# Nanobody design against a DUF5615 protein from MSBL1

The nanobody covered a strand near the target's C-terminus, the loop leading into it and a neighbouring helical glutamate, a surface offering backbone hydrogen bonds beside hydrophobic side chains. The target was a DUF5615 domain-containing protein, or possibly one domain of it, from candidate division MSBL1. All structures and binding effects here were computed, so however reasonable they look, none was measured.

Target sequence: MGKVKILADENVRREVVAILKNLEVNIEHVSEAGRRGLSDKKQLEYANKKGRAVLTHDADFTQISEKTENKGVIYVTKPVSAKREAKEVLDVVDSYEPKEIENLIIFVPQS

Starting nanobody: EVQLVESGGGLVQAGGFLRLSCELRGSTTNPNRMAWFRQAPGKEREFVAGMLGKTYYAEFVKGRFTISRDNAKSTVYLQMSSLKPEDTAIYFCARLVYAGVGSWESAAKYWGRGTQVTVSS

This is the structural model for those sequences.
Amino acid sequence: MGKVKILADENVRREVVAILKNLEVNIEHVSEAGRRGLSDKKQLEYANKKGRAVLTHDADFTQISEKTENKGVIYVTKPVSAKREAKEVLDVVDSYEPKEIENLIIFVPQS
Amino acid sequence: EVQLVESGGGLVQAGGFLRLSCELRGSTTNPNRMAWFRQAPGKEREFVAGMLGKTYYAEFVKGRFTISRDNAKSTVYLQMSSLKPEDTAIYFCARLVYAGVGSWESAAKYWGRGTQVTVSS
């Protein structure tokens, strides 16, 4: 069974994506997929098609995902360093199987 | 929107059995992240059992209750056995939408209206 795969929304720093790629996390940034500028609904549709959970800093994205089938959402609730953000994301990838994370909104850093 | 409808409550003698049901309506979502809570008169609502990847039970349950689901019916169950008068409460079903939050109640967003369970001695 594969690990959680991630689509990083445009507001996720490229440094976070680079760190996670170096840690062998399967992650794609929306700019790499040619999906910059899509509505939140379209980005979610793309993520679902590719079997990816969405990494986002956008609270509005969480509201859409509560109403729409999805492969999971990792929501970054406050600014932290890129290293810390990557660590929190890695912990999610290591803690959840893909089917466990479906339709779940995971707040990071954990409270 | 998700609507949760509990059923199966009632009056039962101590030592008895009940099975509570919670149907998810207005959505086709799988009942894979659900929890049961209860609230006795004058007390705070408390977690009873939950399904979030694994199953979890409050300490007071001690093997007497089992949470389960039927995906085809979009329904989650609470099988209750060895019931005691202190189990008397309104039992609520909830849909869990969040993780990385501080409590089971904070993880829940959608709530049913509850079903009364009364256990007589």
């Amino acid at each position: 069974m594969g690990k959680v795969k991630i689509l990083a929304d445009e507001n996720v720093r490229r440094e976070v994506v680079a760190i996670l790629k170096n840690l062998e996390v399967n992650i794609e940034h929306v700019s790499e997929a040619g999906r910059r500028g899509l509505s939140d609904k379209k980005q979610l549709e793309y993520a679902n098609k590719k079997g990816r959970a969405v990494l986002t800093h956008d609270a509005d994205f969480t509201q859409i995902s509560e109403k729409t089938e999805n492969k999971g959402v990792i929501y970054v609730t406050k600014p932290v360093s890129a290293k810390r953000e990557a660590k929190e994301v890695l912990d999610v990838v290591d803690s959840y199987e893909p089917k466990e994370i479906e339709n779940l909104i995971i707040f990071v850093p954990q409270s | 929107e998700v609507q949760l409808v509990e059923s199966g409550g009632g009056l039962v003698q101590a030592g008895g059995f009940l099975r509570l049901s919670c149907e998810l309506r207005g959505s086709t979502t799988n009942p894979n992240r659900m929890a049961w809570f209860r609230q006795a008169p004058g007390k705070e609502r408390e977690f009873v059992a939950g399904m979030l990847g694994k199953t979890y039970y409050a300490e007071f349950v001690k093997g007497r209750f089992t949470i389960s689901r039927d995906n085809a019916k979009s329904t989650v169950y609470l099988q209750m056995s060895s019931l005691k008068p202190e189990d008397t409460a309104i039992y609520f079903c909830a849909r869990l939408v969040y993780a990385g939050v501080g409590s089971w109640e904070s993880a829940a967003k959608y709530w049913g209206r509850g079903t009364q369970v009364t256990v007589s001695s």

Numbering is sequential along each chain rather than by an antibody scheme. Initially, the binder's CDR3 ran along target residues L104 to F107 and reached E66, while CDR1 met the loop at E102 and N103. Each variant applied edits to the parent, the best binder so far.

## 1. V101I

Binder V101, in CDR3, rested against target F107. With isoleucine there, the variant was level with the parent by the score and was not kept. I101 touched the same ring, so the extra carbon apparently added nothing useful.

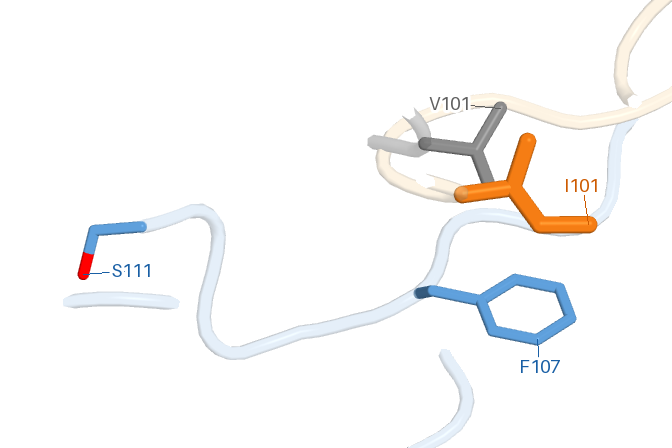
V101I beside target F107 and S111, with the old side chain gray, the new one orange and target residues blue. Each close-up shows one of several predicted models, with close polar atoms joined by dashes; only those that persist from model to model count as bonds in the text.

## 2. R33Q/G102P

In CDR1, binder R33 hydrogen-bonded to the backbone of target E102 and N103 and lay against N103 and L104; G102, in CDR3, had no lasting target contact. The pair was far superior by the score and became the parent.

Q33 bonded to the target backbone at E100 and E102 and still touched L104, while P102 stayed off the interface. A shorter, neutral amide may suit this loop, and proline may stiffen CDR3, but neither edit was tested alone.

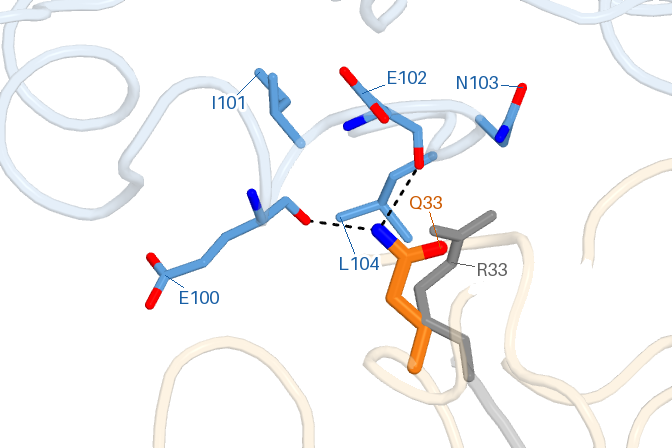
R33Q with target residues E100 to L104.

## 3. Q33Y/G100A

These edits replaced binder Q33, with its bonds to the backbone of target E100 and E102, and CDR3's G100, which grazed target F107 and Q110. The score placed the variant far below the parent. No reliable binding position emerged, and this variant could not separate the loss of the amide from the loss of the glycine.

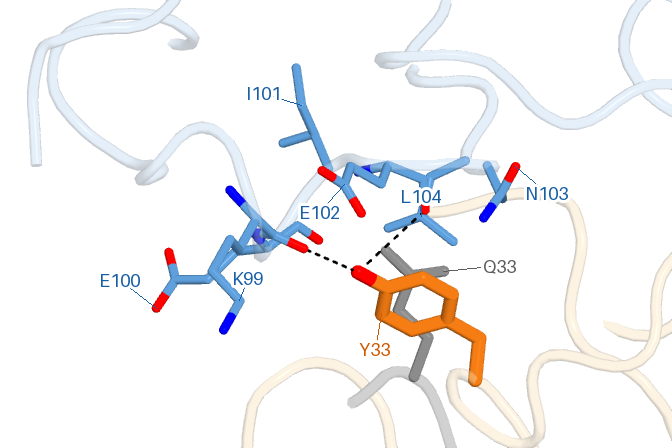
Q33Y with target residues K99 to L104.

## 4. Y98L

Binder Y98, in CDR3, hydrogen-bonded to target E66 and lay against E66, I105 and F107. Leucine proved far inferior by the score. The model could not place the binder with confidence, suggesting that a branched hydrophobic side chain could not replace the ring, its hydroxyl or both.

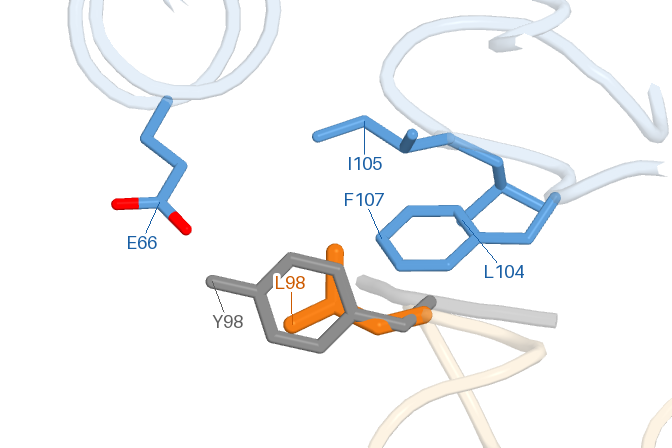
Y98L with target E66, L104, I105 and F107.

## 5. A99M

CDR3's A99 touched target L104 and I106 and paired backbone to backbone with I105 and F107. By the score, methionine was far inferior. M99 kept those contacts and reached target Y96, but binder Y98 no longer lay against E66. The long side chain probably disturbed the seating of its neighbour.

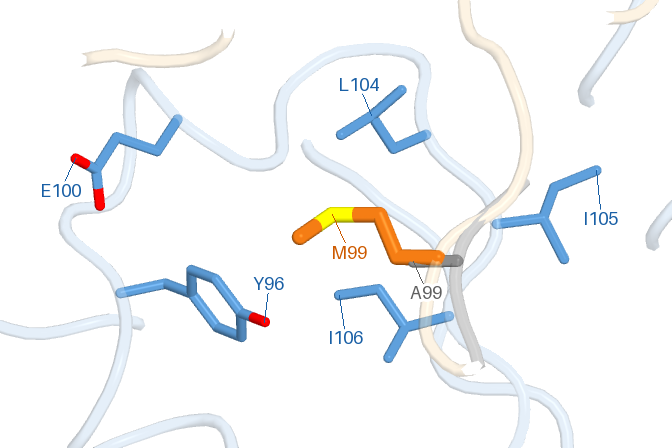
A99M with target Y96, E100, L104, I105 and I106.

## 6. A99V

Valine was a smaller enlargement of binder A99, the residue facing target L104 and I106. This variant was inferior by the score, though less severely than methionine. Its side-chain contacts and backbone bonds matched alanine's and so did not explain the loss; tight space beside the strand is a plausible cause.

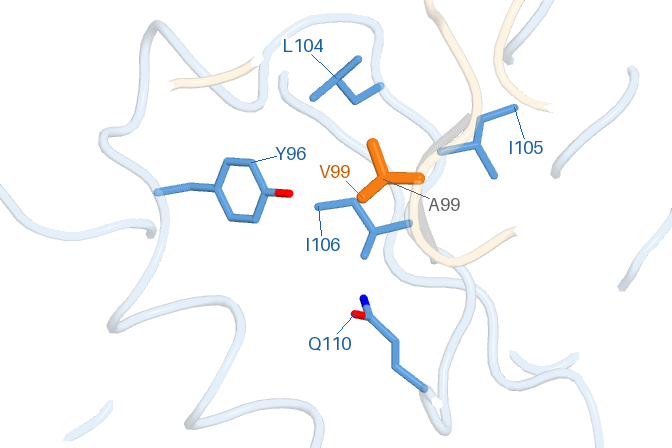
A99V with target Y96, L104, I105, I106 and Q110.

## 7. Y98F

This edit removed the hydroxyl through which binder Y98 bonded to target E66. The score barely distinguished the variant from the parent, which stayed. F98 still lay against target E66, I105 and F107, implying that the ring mattered more than the hydrogen bond.

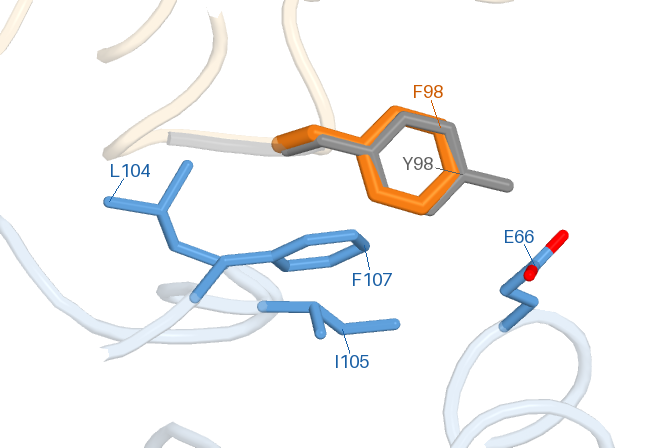
Y98F with target E66, L104, I105 and F107.

## 8. G100A

Binder G100, lightly brushing target F107 and Q110, was now changed to alanine alone. The result was far inferior by the score, with no dependable pose. This edit was therefore enough to account for variant 3, leaving the effect of Q33Y unknown. Glycine may allow a backbone shape or close approach that even a methyl group obstructs.

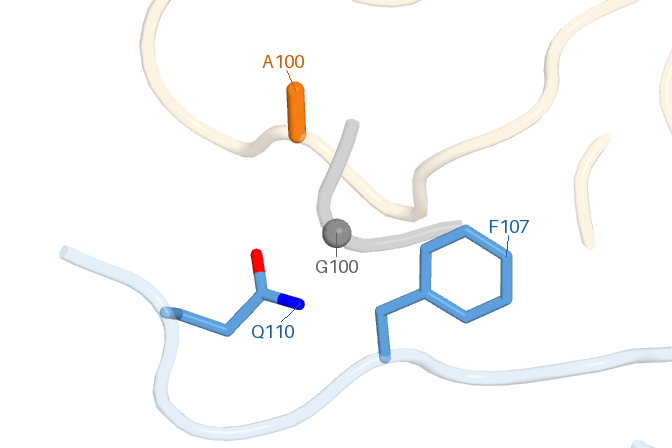
G100A with target F107 and Q110.

## 9. S27N

Binder S27, in CDR1, made only glancing contact with target E69. Asparagine left the score essentially unchanged and was not adopted. N27 was just as loosely engaged, as might be expected of a polar swap at the rim.

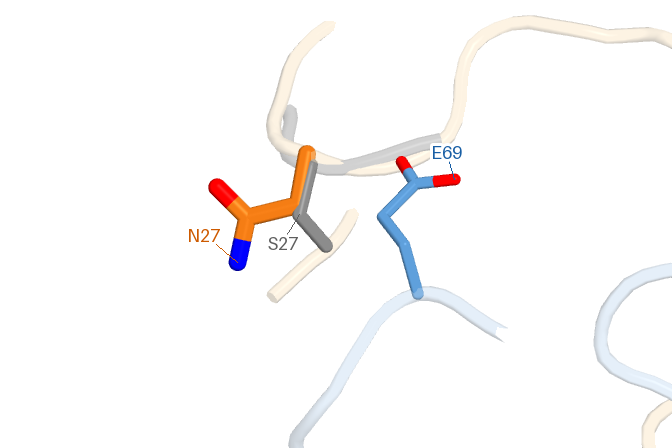
S27N with target E69.

## 10. G100L

Leucine put a large hydrophobic side chain in place of binder G100, at the fringe of target F107 and Q110. It was far inferior to the parent by the score. As with alanine, the binder found no trustworthy position, strengthening the inference that this spot needed glycine's small size or flexibility.

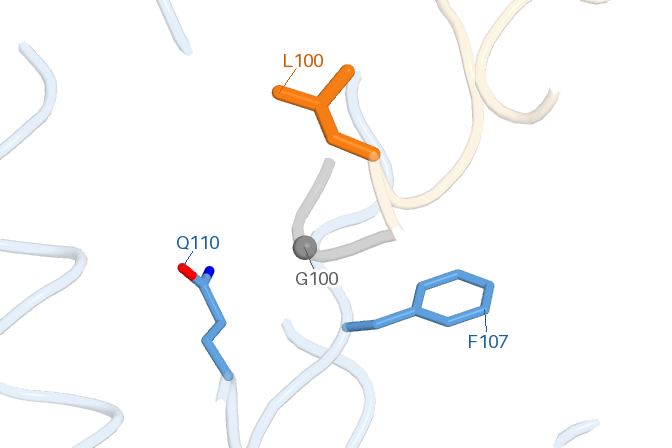
G100L with target F107 and Q110, the variant laid onto the earlier design's pose.

## 11. V97P

CDR3's V97 shared a backbone hydrogen bond with target I105. Proline gave a far inferior variant by the score, and its placement was uncertain. Having no amide hydrogen and a constrained backbone, proline probably broke the pairing with the target strand.

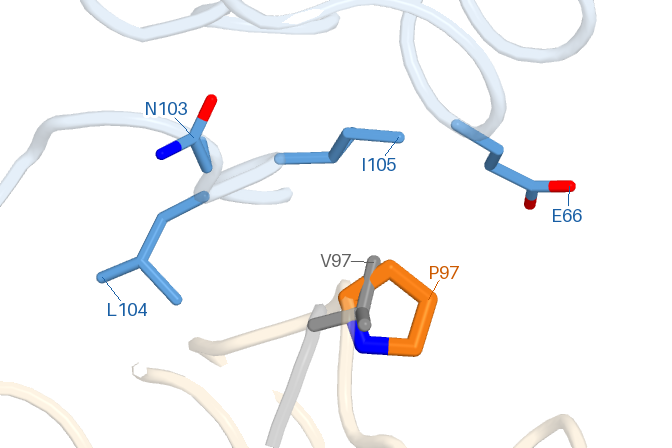
V97P with target E66, N103, L104 and I105.

## 12. R95K/V101I

Binder R95, at the base of CDR3, had no persistent target contact, while V101 touched target F107. Together the edits roughly tied with the parent by the score, and neither was retained. K95 stayed off the target and I101 still met F107, consistent with both conservative swaps being neutral.

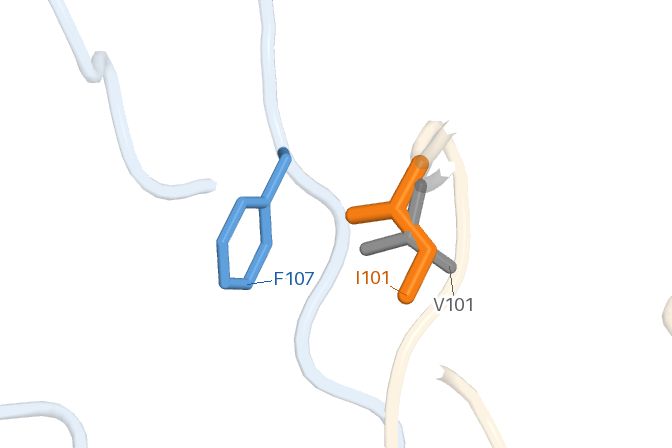
V101I with target F107.

## 13. P31V

Binder P31 sat in CDR1 without any stable contact with the target. The valine variant was superior by the score and took over as parent. V31 made no stable contact either, so contacts did not explain the gain. Removing proline may have let the adjacent CDR1 residues settle more favorably.

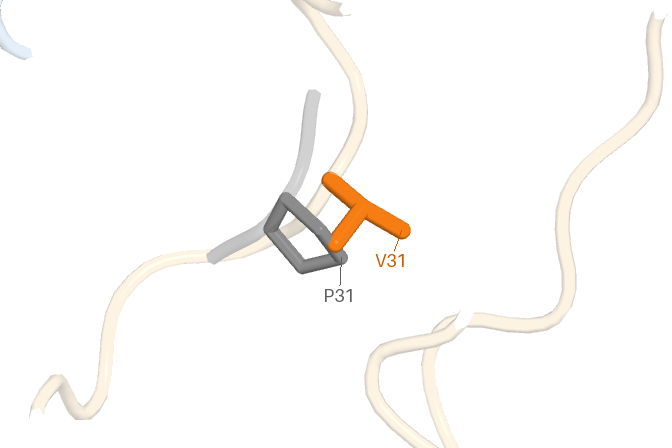
P31V, with no target residue close enough to be drawn.

## 14. G53L

In CDR2, binder G53 skimmed target S95, Y96 and E100. By the score, leucine was inferior. L53 pressed against target E97 and E100, while binder L52 lost its contact with target L104. The edit seems to have traded a well-matched hydrophobic contact for a poor match with acidic side chains.

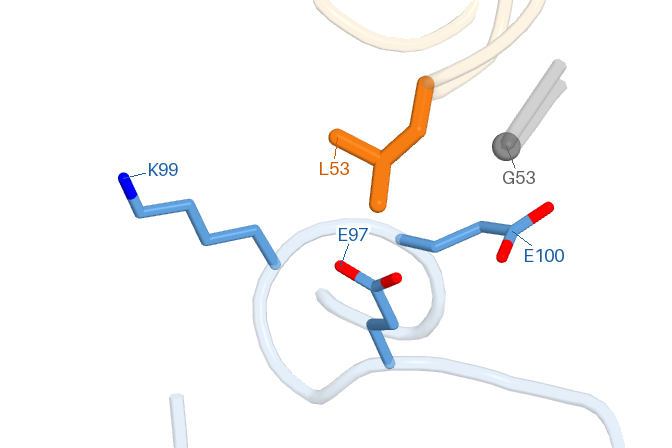
G53L with target E97, K99 and E100, the old binder laid onto the new pose.

## 15. A99M

Methionine again replaced binder A99 against target L104 and I106, now in the parent carrying V31. The variant came out far inferior by the score. M99 reached target Y96 and kept the strand pairing, but the binder shifted, and its N32 and Q33 lost their bonds to the backbone of target K99 and E102, respectively. Bulk here apparently cost contacts elsewhere in both parents.

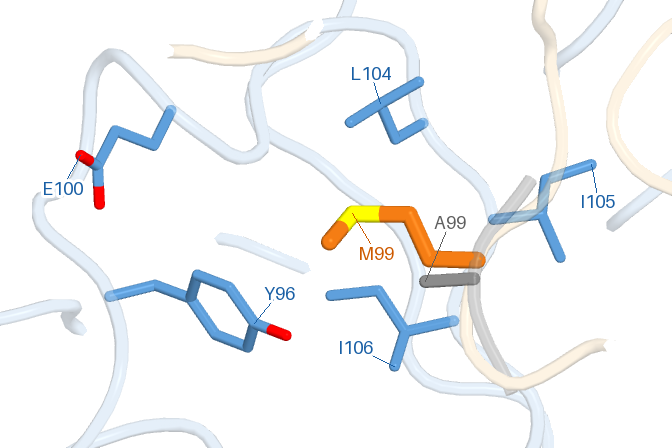
A99M with target Y96, E100, L104, I105 and I106.

## 16. Y98N

Asparagine offered a small polar group where binder Y98 had spanned target E66, I105 and F107. The score marked it as far inferior, and no convincing pose was found. Hydrogen-bonding ability without a ring appeared insufficient.

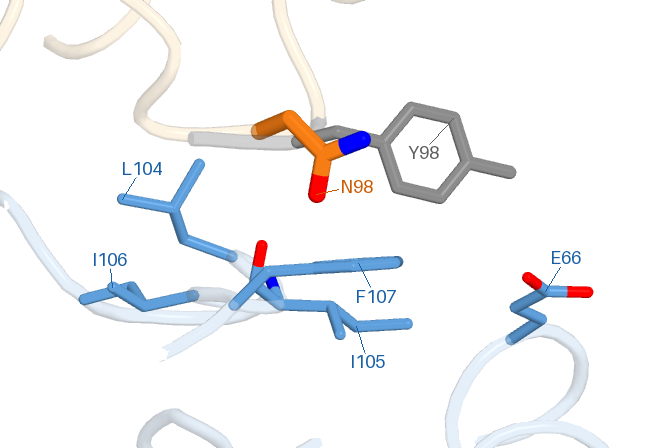
Y98N with target E66 and L104 to F107, the variant laid onto the earlier design's pose.

## 17. Y98H

Histidine put a smaller, polar ring in place of binder Y98 and its contacts with target E66, I105 and F107. It was on a par with the parent by the score and was not carried forward. H98 hydrogen-bonded to E66 and lay against I105 and F107. A flat aromatic ring seemed to be what the tolerated residues shared.

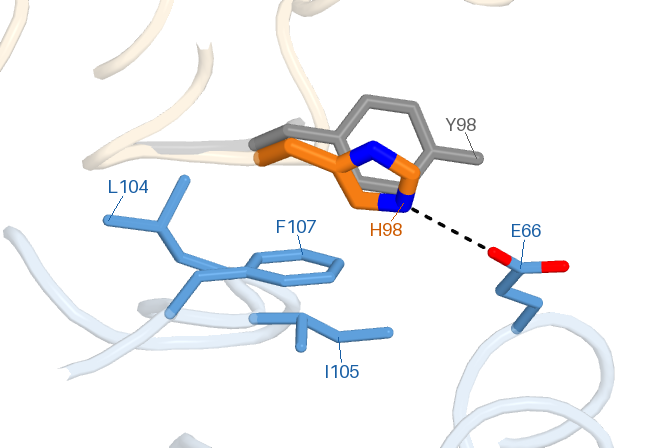
Y98H with target E66, L104, I105 and F107.

## 18. N32Y

Binder N32, in CDR1, hydrogen-bonded to the backbone of target K99. Tyrosine was superior by the score, making this variant the new parent. Y32 gave up that bond and lay against target K99 and E100. Its broad ring probably covered the aliphatic parts of those side chains, outweighing the lost bond.

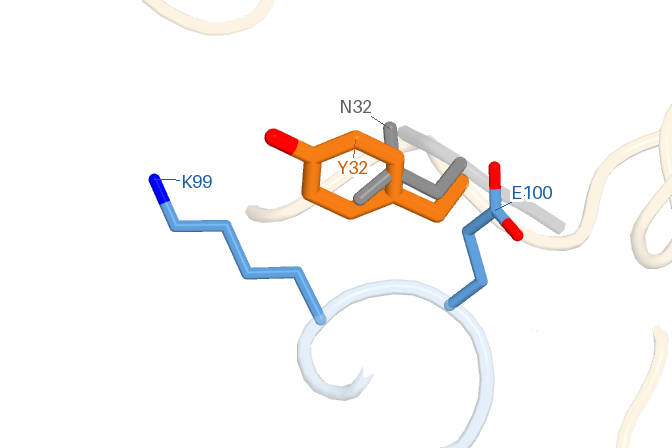
N32Y with target K99 and E100.

## 19. Y98F

Phenylalanine was tried again for binder Y98, the hydrogen-bond partner of target E66, now alongside V31 and Y32. Variant and parent were comparable by the score, so tyrosine remained. F98 kept the contacts with target E66, I105 and F107, and the hydroxyl again looked dispensable.

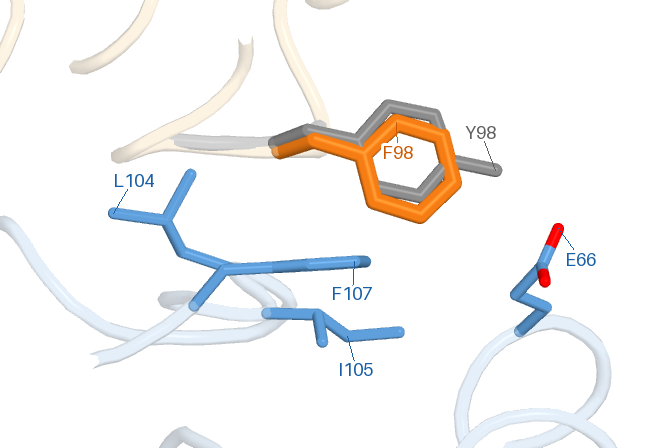
Y98F with target E66, L104, I105 and F107.

## What the target wants from a binder

The best design was variant 18, carrying P31V/N32Y/R33Q/G102P. It was far superior to the start by the score, and its interface was predicted with confidence.

Final nanobody: EVQLVESGGGLVQAGGFLRLSCELRGSTTNVYQMAWFRQAPGKEREFVAGMLGKTYYAEFVKGRFTISRDNAKSTVYLQMSSLKPEDTAIYFCARLVYAGVPSWESAAKYWGRGTQVTVSS

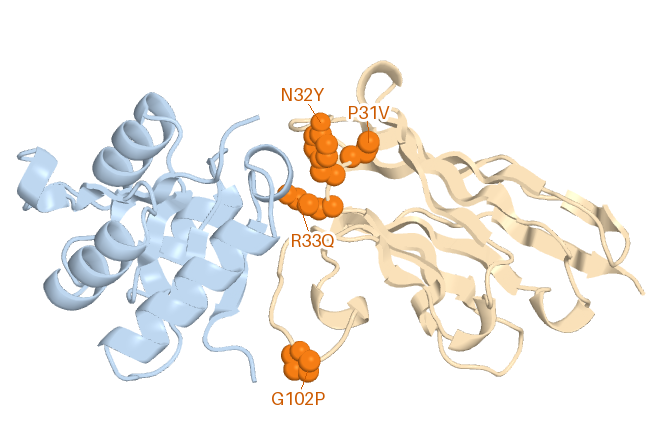
The final complex, target pale blue and binder pale orange, with side chains that differ from the start as orange spheres.

The predictions favored a CDR3 paired with the target strand, with binder V97 and A99 bonding to the backbone at I105 and F107. Binder position 98 needed an aromatic ring against target I105 and F107, whether tyrosine, phenylalanine or histidine; a hydrogen bond to E66 was optional. Alanine was preferred at binder position 99 and glycine at 100, while valine or isoleucine served at 101 against target F107.

Around that core, the predictions favored binder Y32 against target K99 and E100, V31 beside it, and L52 against target L104. Binder Q33, bonded to the backbone of target E100 and E102, was supported only in combination with P102.

The binder changes to avoid, on these predictions, were proline at 97, leucine or asparagine at 98, larger side chains at 99 or 100, and leucine at 53. Extra contacts there did not pay when they came with the loss of existing ones.